# Fitting an antibody to a bacterial response regulator

Let's begin with a phenylalanine on a helix, surrounded by an antibody's heavy-chain loops. It belongs to our target, a bacterial response regulator with a CheY-like receiver domain and a winged-helix DNA-binding domain. Every structure here is computed, and every binding verdict is a prediction from a modeled interface, not a measurement.

Our target sequence: MRTALIIEDNDNNLELIRFILQQAGYRVRFAMTGEEGVQQALTIPPDFIVLDIQLPDINGLEVLKRIRAHPVGKTVPIIAMTSYAMSGDRERLLEAGCTSYIEKPIDPMTVIAQIQAVIGKETS

Our starting antibody Fv: VH: QVQLVQSGAEVKKPGASVKVSCKASGYTFTSYAMNWVRQATGQGLEWMGWMLIRNGITGYAQKFQGRVTMTRNTSISTAYMELSSLRSEDTAVYYCARVDYGDDEDGNLGMDVWGQGTTVTVSS VL: QSVLTQPPSVSAAPGQKVTISCSGSSSNIGSTNVYWYQQLPGTAPKLLIYSNNNRASGIPDRFSGSKSGTSATLGITGLQTGDEADYYCGTLDISESAEFVFGGGTKLTVL

In silico complex, binder last:
């Protein structure tokens, strides 16, 4: 079962990512707050997580840290979506535990290939 | 009585543009995606692109990038596909088809309702 | 030029079974869900199978879908003359740009 968890508060971004992942054959769950996202990731672990760093309640660096601090969330691939283009920001995301990152704005036609390059075909 | 009704047949000269309309009824237009697919006489189906109706985000097949424009008018539940710089190879029946990408888990993600098709003939 | 390969035609008598194959690659069938469409003469296509093996609403259980590796199969049992149509497989190809692709189509003749 290939299941994605999308942690994203923007309705348009969420709708786009869900549509693209569903077309690619993933079962998709979502959370619109960071705290909900952490709870879902640790209660029913997905095969991978797509995480928007900008969230309404806690920032995505904190989401990363909370998920990685728990044994259930230690190895799950987490792909961060970020507007932060500076090299120091990207290094902080990797140090906080993300597997990879995608710069916003998301390209609807290429984003799934970027995701699959991170998670590999066997996990999808 | 979910229905997609397309505009009538068109005859165009090479180099012109054509705009095909697709009027939806019997369902919530903004909750679905719309695909456009064409079929030349005696040939197979060729996907052209999709639009998420609620927000207008599009994805175009590379073959048509730069020549195709998909738009919609949500107040009259109508989607449009415009193809420019027409050539004789663009002679085909053009279909709109909606995609149910669901609200919660598993929309069928197939093109589950199709318009009747619009014949576009490009001849000199 | 079709990325997905289907036999151009198949035929069988009423009451018999046929299978229609769809051969792709790891960048499409091997990675994404397969759909099947029926196109009766002179009509728009109609969804038969979604997500590899699920029948669309109103499709009788004599239609079935499956996939294995980089190939997919549509099965039709209890053939009826009304099944005479063109059949297309389709899936998302993600090799570079994520584009939906159809097979070349298979004409089913019921003899």
């Amino acid at each position: 079962m290939r299941t994605a968890l999308i942690i994203e508060d923007n309705d348009n971004n969420l709708e786009l990512i869900r549509f693209i992942l569903q077309q690619a054959g993933y079962r998709v769950r979502f959370a619109m707050t960071g705290e909900e996202g952490v709870q879902q990731a640790l209660t029913i672990p997905p095969d991978f997580i797509v995480l928007d760093i900008q969230l309404p309640d806690i920032n995505g660096l904190e989401v990363l840290k909370r998920i990685r601090a728990h044994p259930v969330g230690k190895t799950v691939p987490i792909i961060a979506m970020t507007s932060y283009a500076m090299s120091g920001d990207r290094e902080r995301l990797l140090e906080a535990g993300c597997t990879s990152y995608i710069e916003k704005p998301i390209d609807p036609m290429t984003v799934i290939a970027q995701i699959q390059a991170v998670i590999g075909k066997e996990t999808s | 009585q979910v229905q997609l009704v397309q505009s009538g047949a068109e005859v165009k000269k090479p180099g012109a543009s054509v705009k095909v309309s697709c009027k939806a009824s019997g369902y919530t237009f903004t909750s679905y995606a719309m695909n456009w697919v064409r079929q030349a006489t005696g040939q197979g189906l060729e996907w052209m692109g999709w639009m998420l109706i609620r927000n207008g985000i599009t994805g175009y097949a590379q073959k048509f990038q730069g020549r195709v424009t998909m738009t919609r008018n949500t107040s009259i539940s109508t989607a449009y596909m415009e193809l420019s710089s027409l050539r004789s190879e663009d002679t085909a029946v053009y279909y709109c088809a909606r995609v149910d990408y669901g609200d919660d888990e598993d929309g069928n993600l197939g093109m589950d309702v199709w318009g009747q098709g619009t014949t576009v003939t490009v001849s000199s | 030029q079709s990325v997905l390969t289907q036999p151009p035609s198949v035929s069988a008598a009423p009451g018999q079974k046929v299978t229609i194959s769809c051969s792709g690659s790891s960048s499409n069938i091997g990675s994404t869900n397969v759909y099947w469409y029926q196109q009766l003469p002179g009509t728009a296509p109609k969804l038969l199978i979604y997500s590899n093996n699920n029948r669309a609403s109103g499709i009788p259980d004599r239609f079935s879908g499956s996939k294995s590796g980089t190939s997919a199969t549509l099965g039709i049992t209890g053939l009826q003359t009304g099944d005479e149509a063109d059949y297309y497989c389709g899936t998302l190809d993600i090799s570079e740009s994520a584009e939906f692709v159809f097979g070349g189509g298979t004409k089913l003749t019921v003899l």

Numbering runs sequentially along each chain. Antibody residues carry VH or VL; the rest are the target's.

That phenylalanine is F19, and against it sit VH A33, VH W50, VH L52 and VH Y101. Nearby, VH R54 forms a salt bridge with E15, while the light chain covers Q23, A24, M109, I112 and Q116. Each candidate is built on the running best, initially this design.

## VH R54→H + VL T32→S

This variant is predicted to bind far less tightly than the running best. Histidine is shorter than arginine and mostly neutral, so probably a poorer partner for E15; serine lacks the methyl group threonine offers beside A24. No reliable pose emerges to check either idea, and neither replacement is kept.

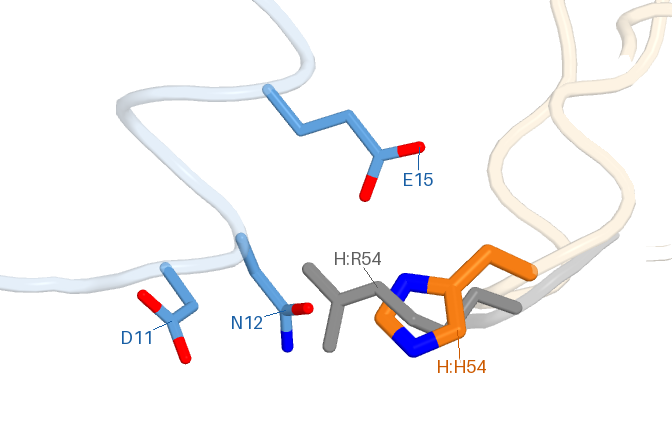
VH R54→H near D11, N12 and E15, with the old side chain gray, the new one orange and target residues blue. Dashes in these pictures mark polar contacts in a single prediction; the text follows the consensus of the predictions, so the two can differ.

## VH R54→G + VH I57→Y

The computed binding call is a large loss. VH Y57 retains the contact with L16, adds packing against N12 and hydrogen-bonds to N13. Glycine, however, gives up the E15 salt bridge and may loosen CDR-H2. We can't separate these effects, and we drop both replacements.

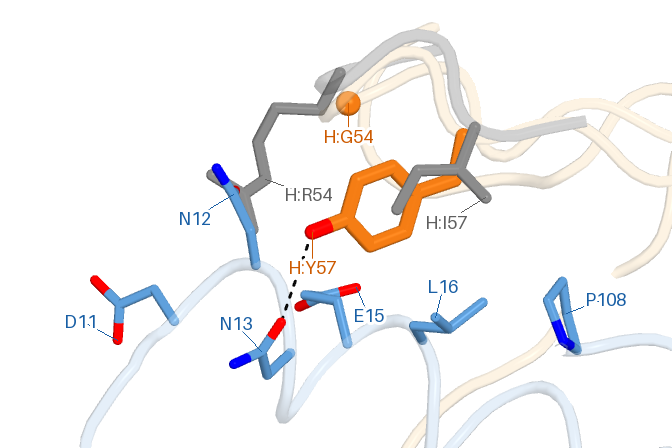
VH R54→G + VH I57→Y near N12, N13, E15 and L16.

## VH R54→L + VL S97→G

Given this pair, predicted binding drops. Uncharged leucine only grazes E15, where arginine makes a salt bridge, while VL position 97 brushes M109 either way. Packing between VL I94 and Q116 also disappears, so the cost may be spread out. The starting design stays.

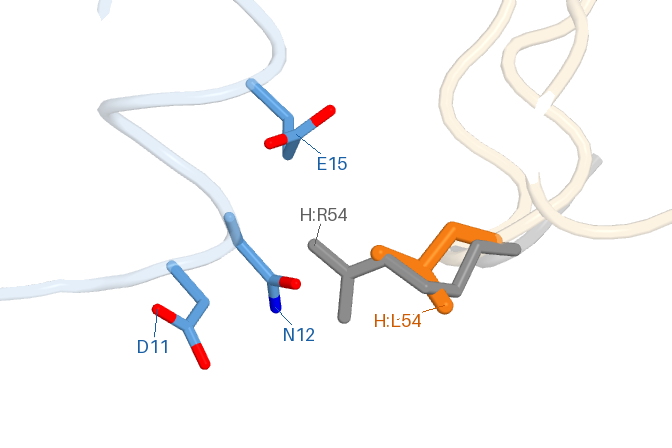
VH R54→L beside D11, N12 and E15.

## VL S27→D + VL L92→G

These replacements yield a binder expected to grip far less firmly. VL S27 has no stable target contact, whereas VL L92 rests against Q23 and A24. Glycine plausibly leaves a hollow there, though without a dependable pose that remains a guess. We keep neither.

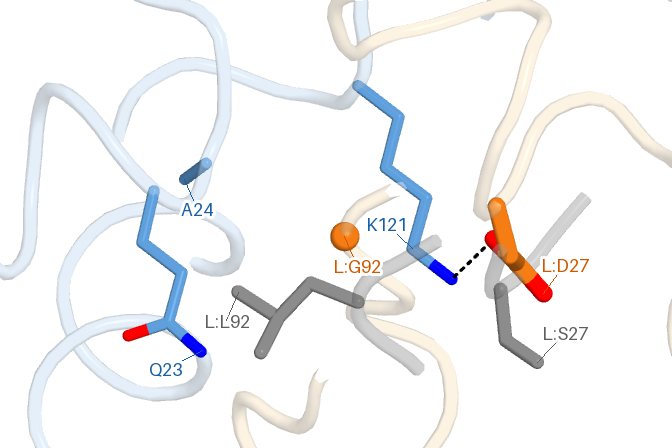
VL S27→D + VL L92→G with Q23, A24 and K121.

## VH L52→I + VL N33→T

Modeled engagement wanes sharply, and the pair is set aside. VH L52 fits against E15, L16 and F19, while VL N33 merely skims A24 and G25. Both newcomers branch close to the backbone, which may spoil the fit, but the resulting pose is too uncertain to tell.

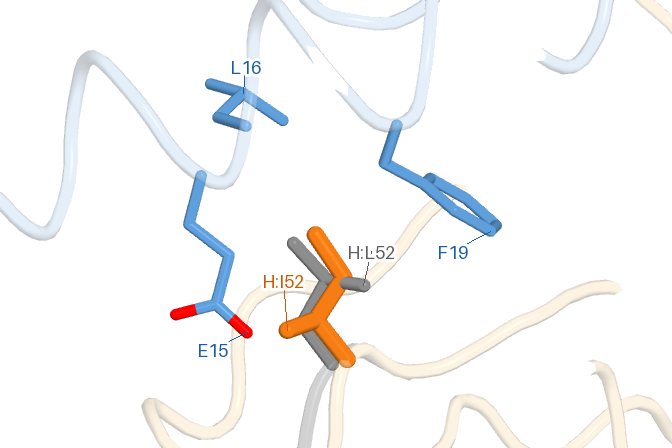
VH L52→I among E15, L16 and F19.

## VH R54→K + VL L92→P

This complex is predicted to hold together less tightly than the running best. Lysine preserves the positive charge but only brushes D11, N12 and E15, without a salt bridge. Proline keeps leucine's packing against Q23 and loses A24. Either loss could matter, and neither replacement stays.

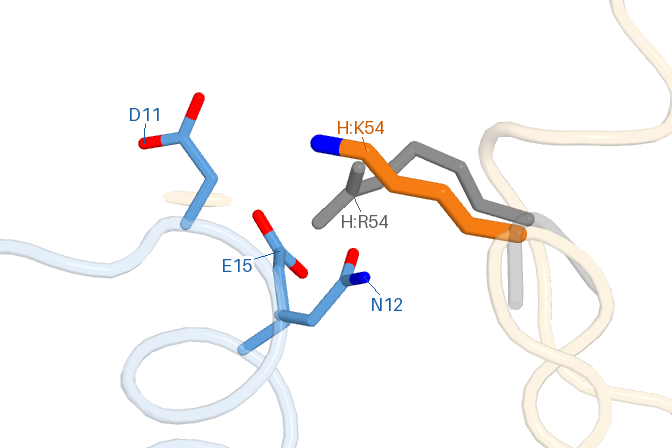
VH R54→K near D11, N12 and E15.

## VH D106→W + VL T32→L

The predicted call is a loss, so we discard the pair. VH position 106 has no lasting target contact before or after, and leucine meets A24 as threonine does. The cost may be indirect: VL L92 loses its packing with A24, and VL I94 with Q116.

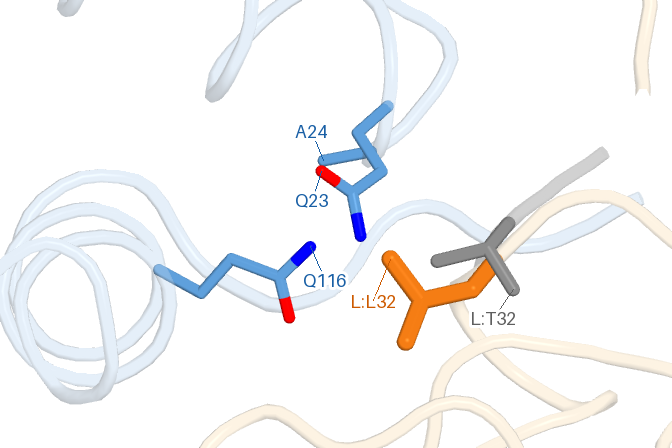
VL T32→L with Q23, A24 and Q116.

## VH R54→K + VH N55→H

Computed binding stays about level. Lysine moves the salt bridge from E15 to D11. Where asparagine only grazes N12 and E15, histidine hydrogen-bonds to D11 and N12 and lies against both and E15. Meanwhile VH L52 and VH Y101 lose their E15 packing. It looks like an even trade, and the running best stands.

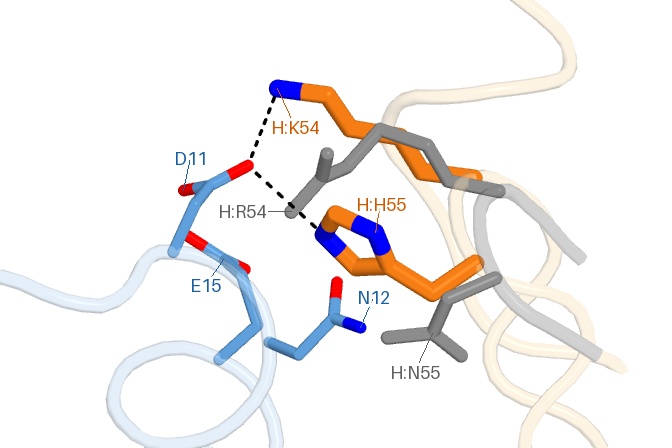
VH R54→K + VH N55→H beside D11, N12 and E15.

## VL T32→L + VL E96→Y

We get a binder predicted to grip far less firmly. Leucine again meets A24, and tyrosine gives up glutamate's faint contacts with M109, T110 and A113. VH D103 also loses a backbone hydrogen bond with R18. These modest changes don't explain so large a setback. Neither replacement goes forward.

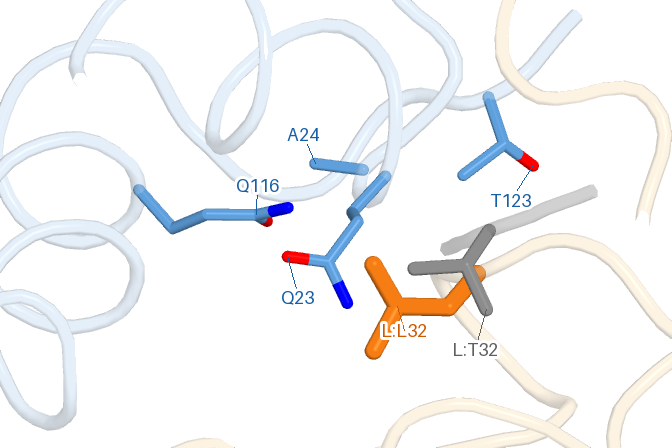
VL T32→L near Q23, A24, Q116 and T123.

## VH A33→V + VL S31→T

Predicted engagement wanes, and we stay with the starting design. Valine, like alanine, contacts F19; threonine, like serine, skims A24, Q116 and K121. Extra bulk might crowd F19, but the contacts offer no clear explanation.

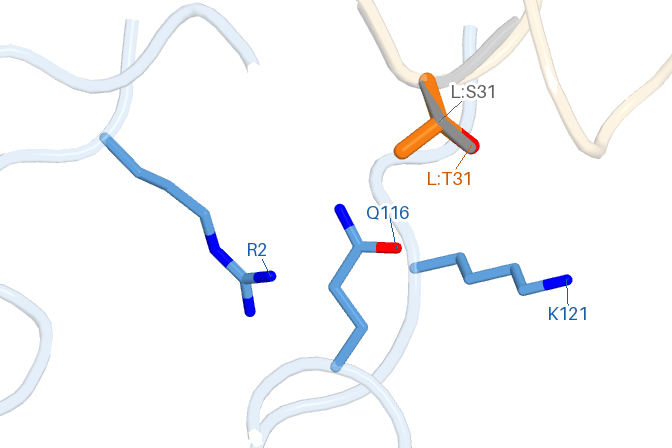
VL S31→T with R2, Q116 and K121.

## VH D103→K + VL E96→P

This variant is predicted to bind more tightly, and it becomes the running best. Notice that VH position 103 loses its backbone hydrogen bond with R18, leaving lysine just brushing R18 and F30. That bond also vanishes in several weaker candidates, so its loss alone is unlikely to explain them.

Proline retains only glutamate's light touch on T110. It might stiffen CDR-L3, or removing the acidic side chains might improve the charge balance. The contacts don't account for the gain, and we can't credit either replacement alone.

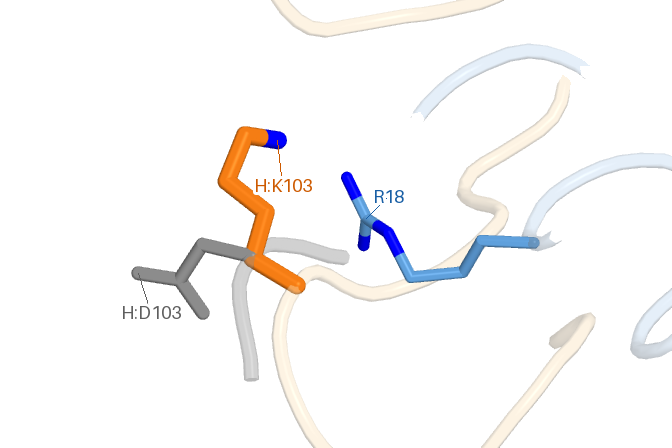
VH D103→K beside R18.

## VL A98→S + VL F100→W

The modeled binding call is a gain, and both replacements join the running best. Serine preserves alanine's backbone-to-backbone hydrogen bond with M109, and its hydroxyl also bonds to that backbone. VL F100 has no persistent target contact, but tryptophan, larger and equipped with a ring NH, both presses against Q23 and hydrogen-bonds to it.

Framework residue VH W47 also settles against M109. The added polar contacts plausibly help, though we can't apportion the benefit.

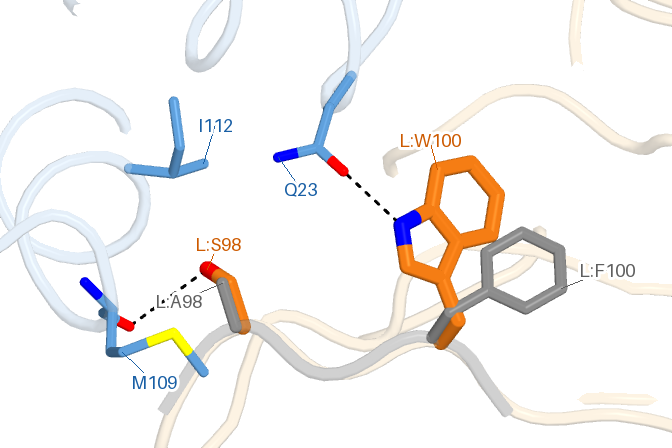
VL A98→S + VL F100→W with Q23, M109 and I112.

## VH R54→K + VH D100→Y

This pair yields a binder expected to grip about as firmly as the running best. Lysine reduces the E15 salt bridge to a glancing contact, and VH position 100 makes no stable contact either way. So the bridge seems dispensable, at least in this setting. Neither replacement is adopted.

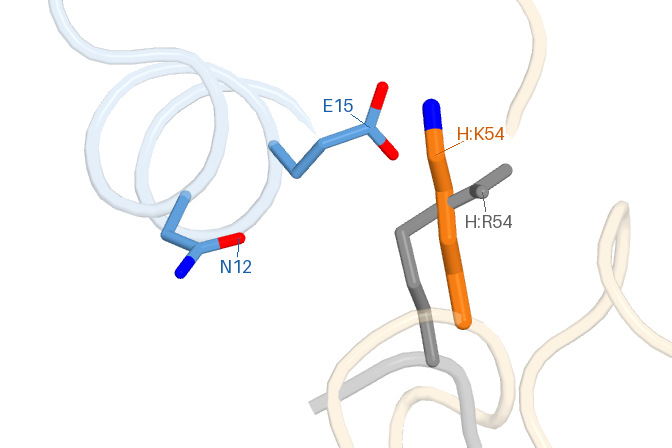
VH R54→K near N12 and E15.

## VL S26→Q + VL N33→L

Computed engagement wanes. Leucine turns a light touch on G25 into packing, but glutamine trades serine's packing against K121 for a brush with E122. VH E105, which in the running best lies against R27 and R29 and forms a salt bridge with R29, loses those contacts. That may outweigh the new packing, and we leave this pair behind.

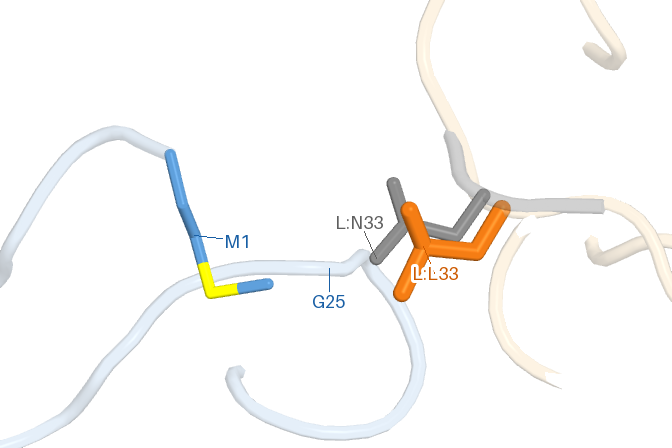
VL N33→L beside M1 and G25.

## VH D103→K + VL E96→P + VL A98→S + VL F100→W

Together these give our best design, predicted to bind far more tightly than the start, with a confidently modeled interface.

Its sequence: VH: QVQLVQSGAEVKKPGASVKVSCKASGYTFTSYAMNWVRQATGQGLEWMGWMLIRNGITGYAQKFQGRVTMTRNTSISTAYMELSSLRSEDTAVYYCARVDYGKDEDGNLGMDVWGQGTTVTVSS VL: QSVLTQPPSVSAAPGQKVTISCSGSSSNIGSTNVYWYQQLPGTAPKLLIYSNNNRASGIPDRFSGSKSGTSATLGITGLQTGDEADYYCGTLDISPSSEWVFGGGTKLTVL

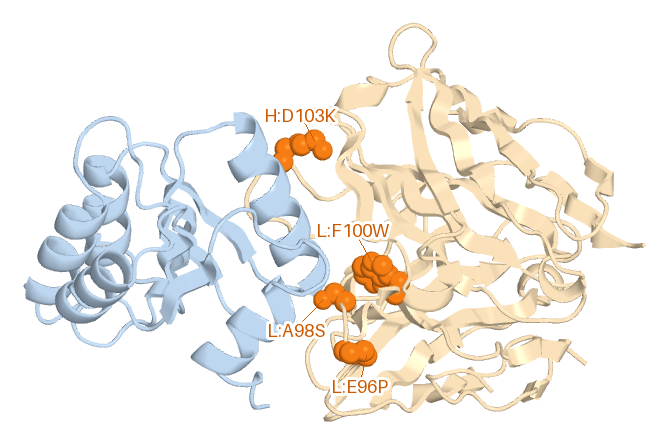
The final complex, target pale blue and binder pale orange, with side chains that differ from the start as orange spheres.

So what does this target want? The predictions favor a hydrophobic cradle for F19 and L16: small VH A33, aromatic VH W50 and VH Y101, and aliphatic VH L52 and VH I57. Around it they favor complementary charges, with VH E105 near R29 and a basic residue at VH position 54 near E15. Among candidates replacing that arginine, only some with lysine hold level.

On the light chain, they favor keeping VL L92 against Q23 and A24, VL T32 beside A24, and VL I94 against I112 and Q116. They reward the paired hydrogen-bond donors VL S98 and VL W100, facing the M109 backbone and Q23, and, for less obvious reasons, VH K103 with VL P96.

Because replacements come in pairs, the warnings are tentative. The predictions lean against uncharged residues at VH position 54, branching near the backbone beside F19, glycine or proline at VL position 92, and leucine at VL position 32.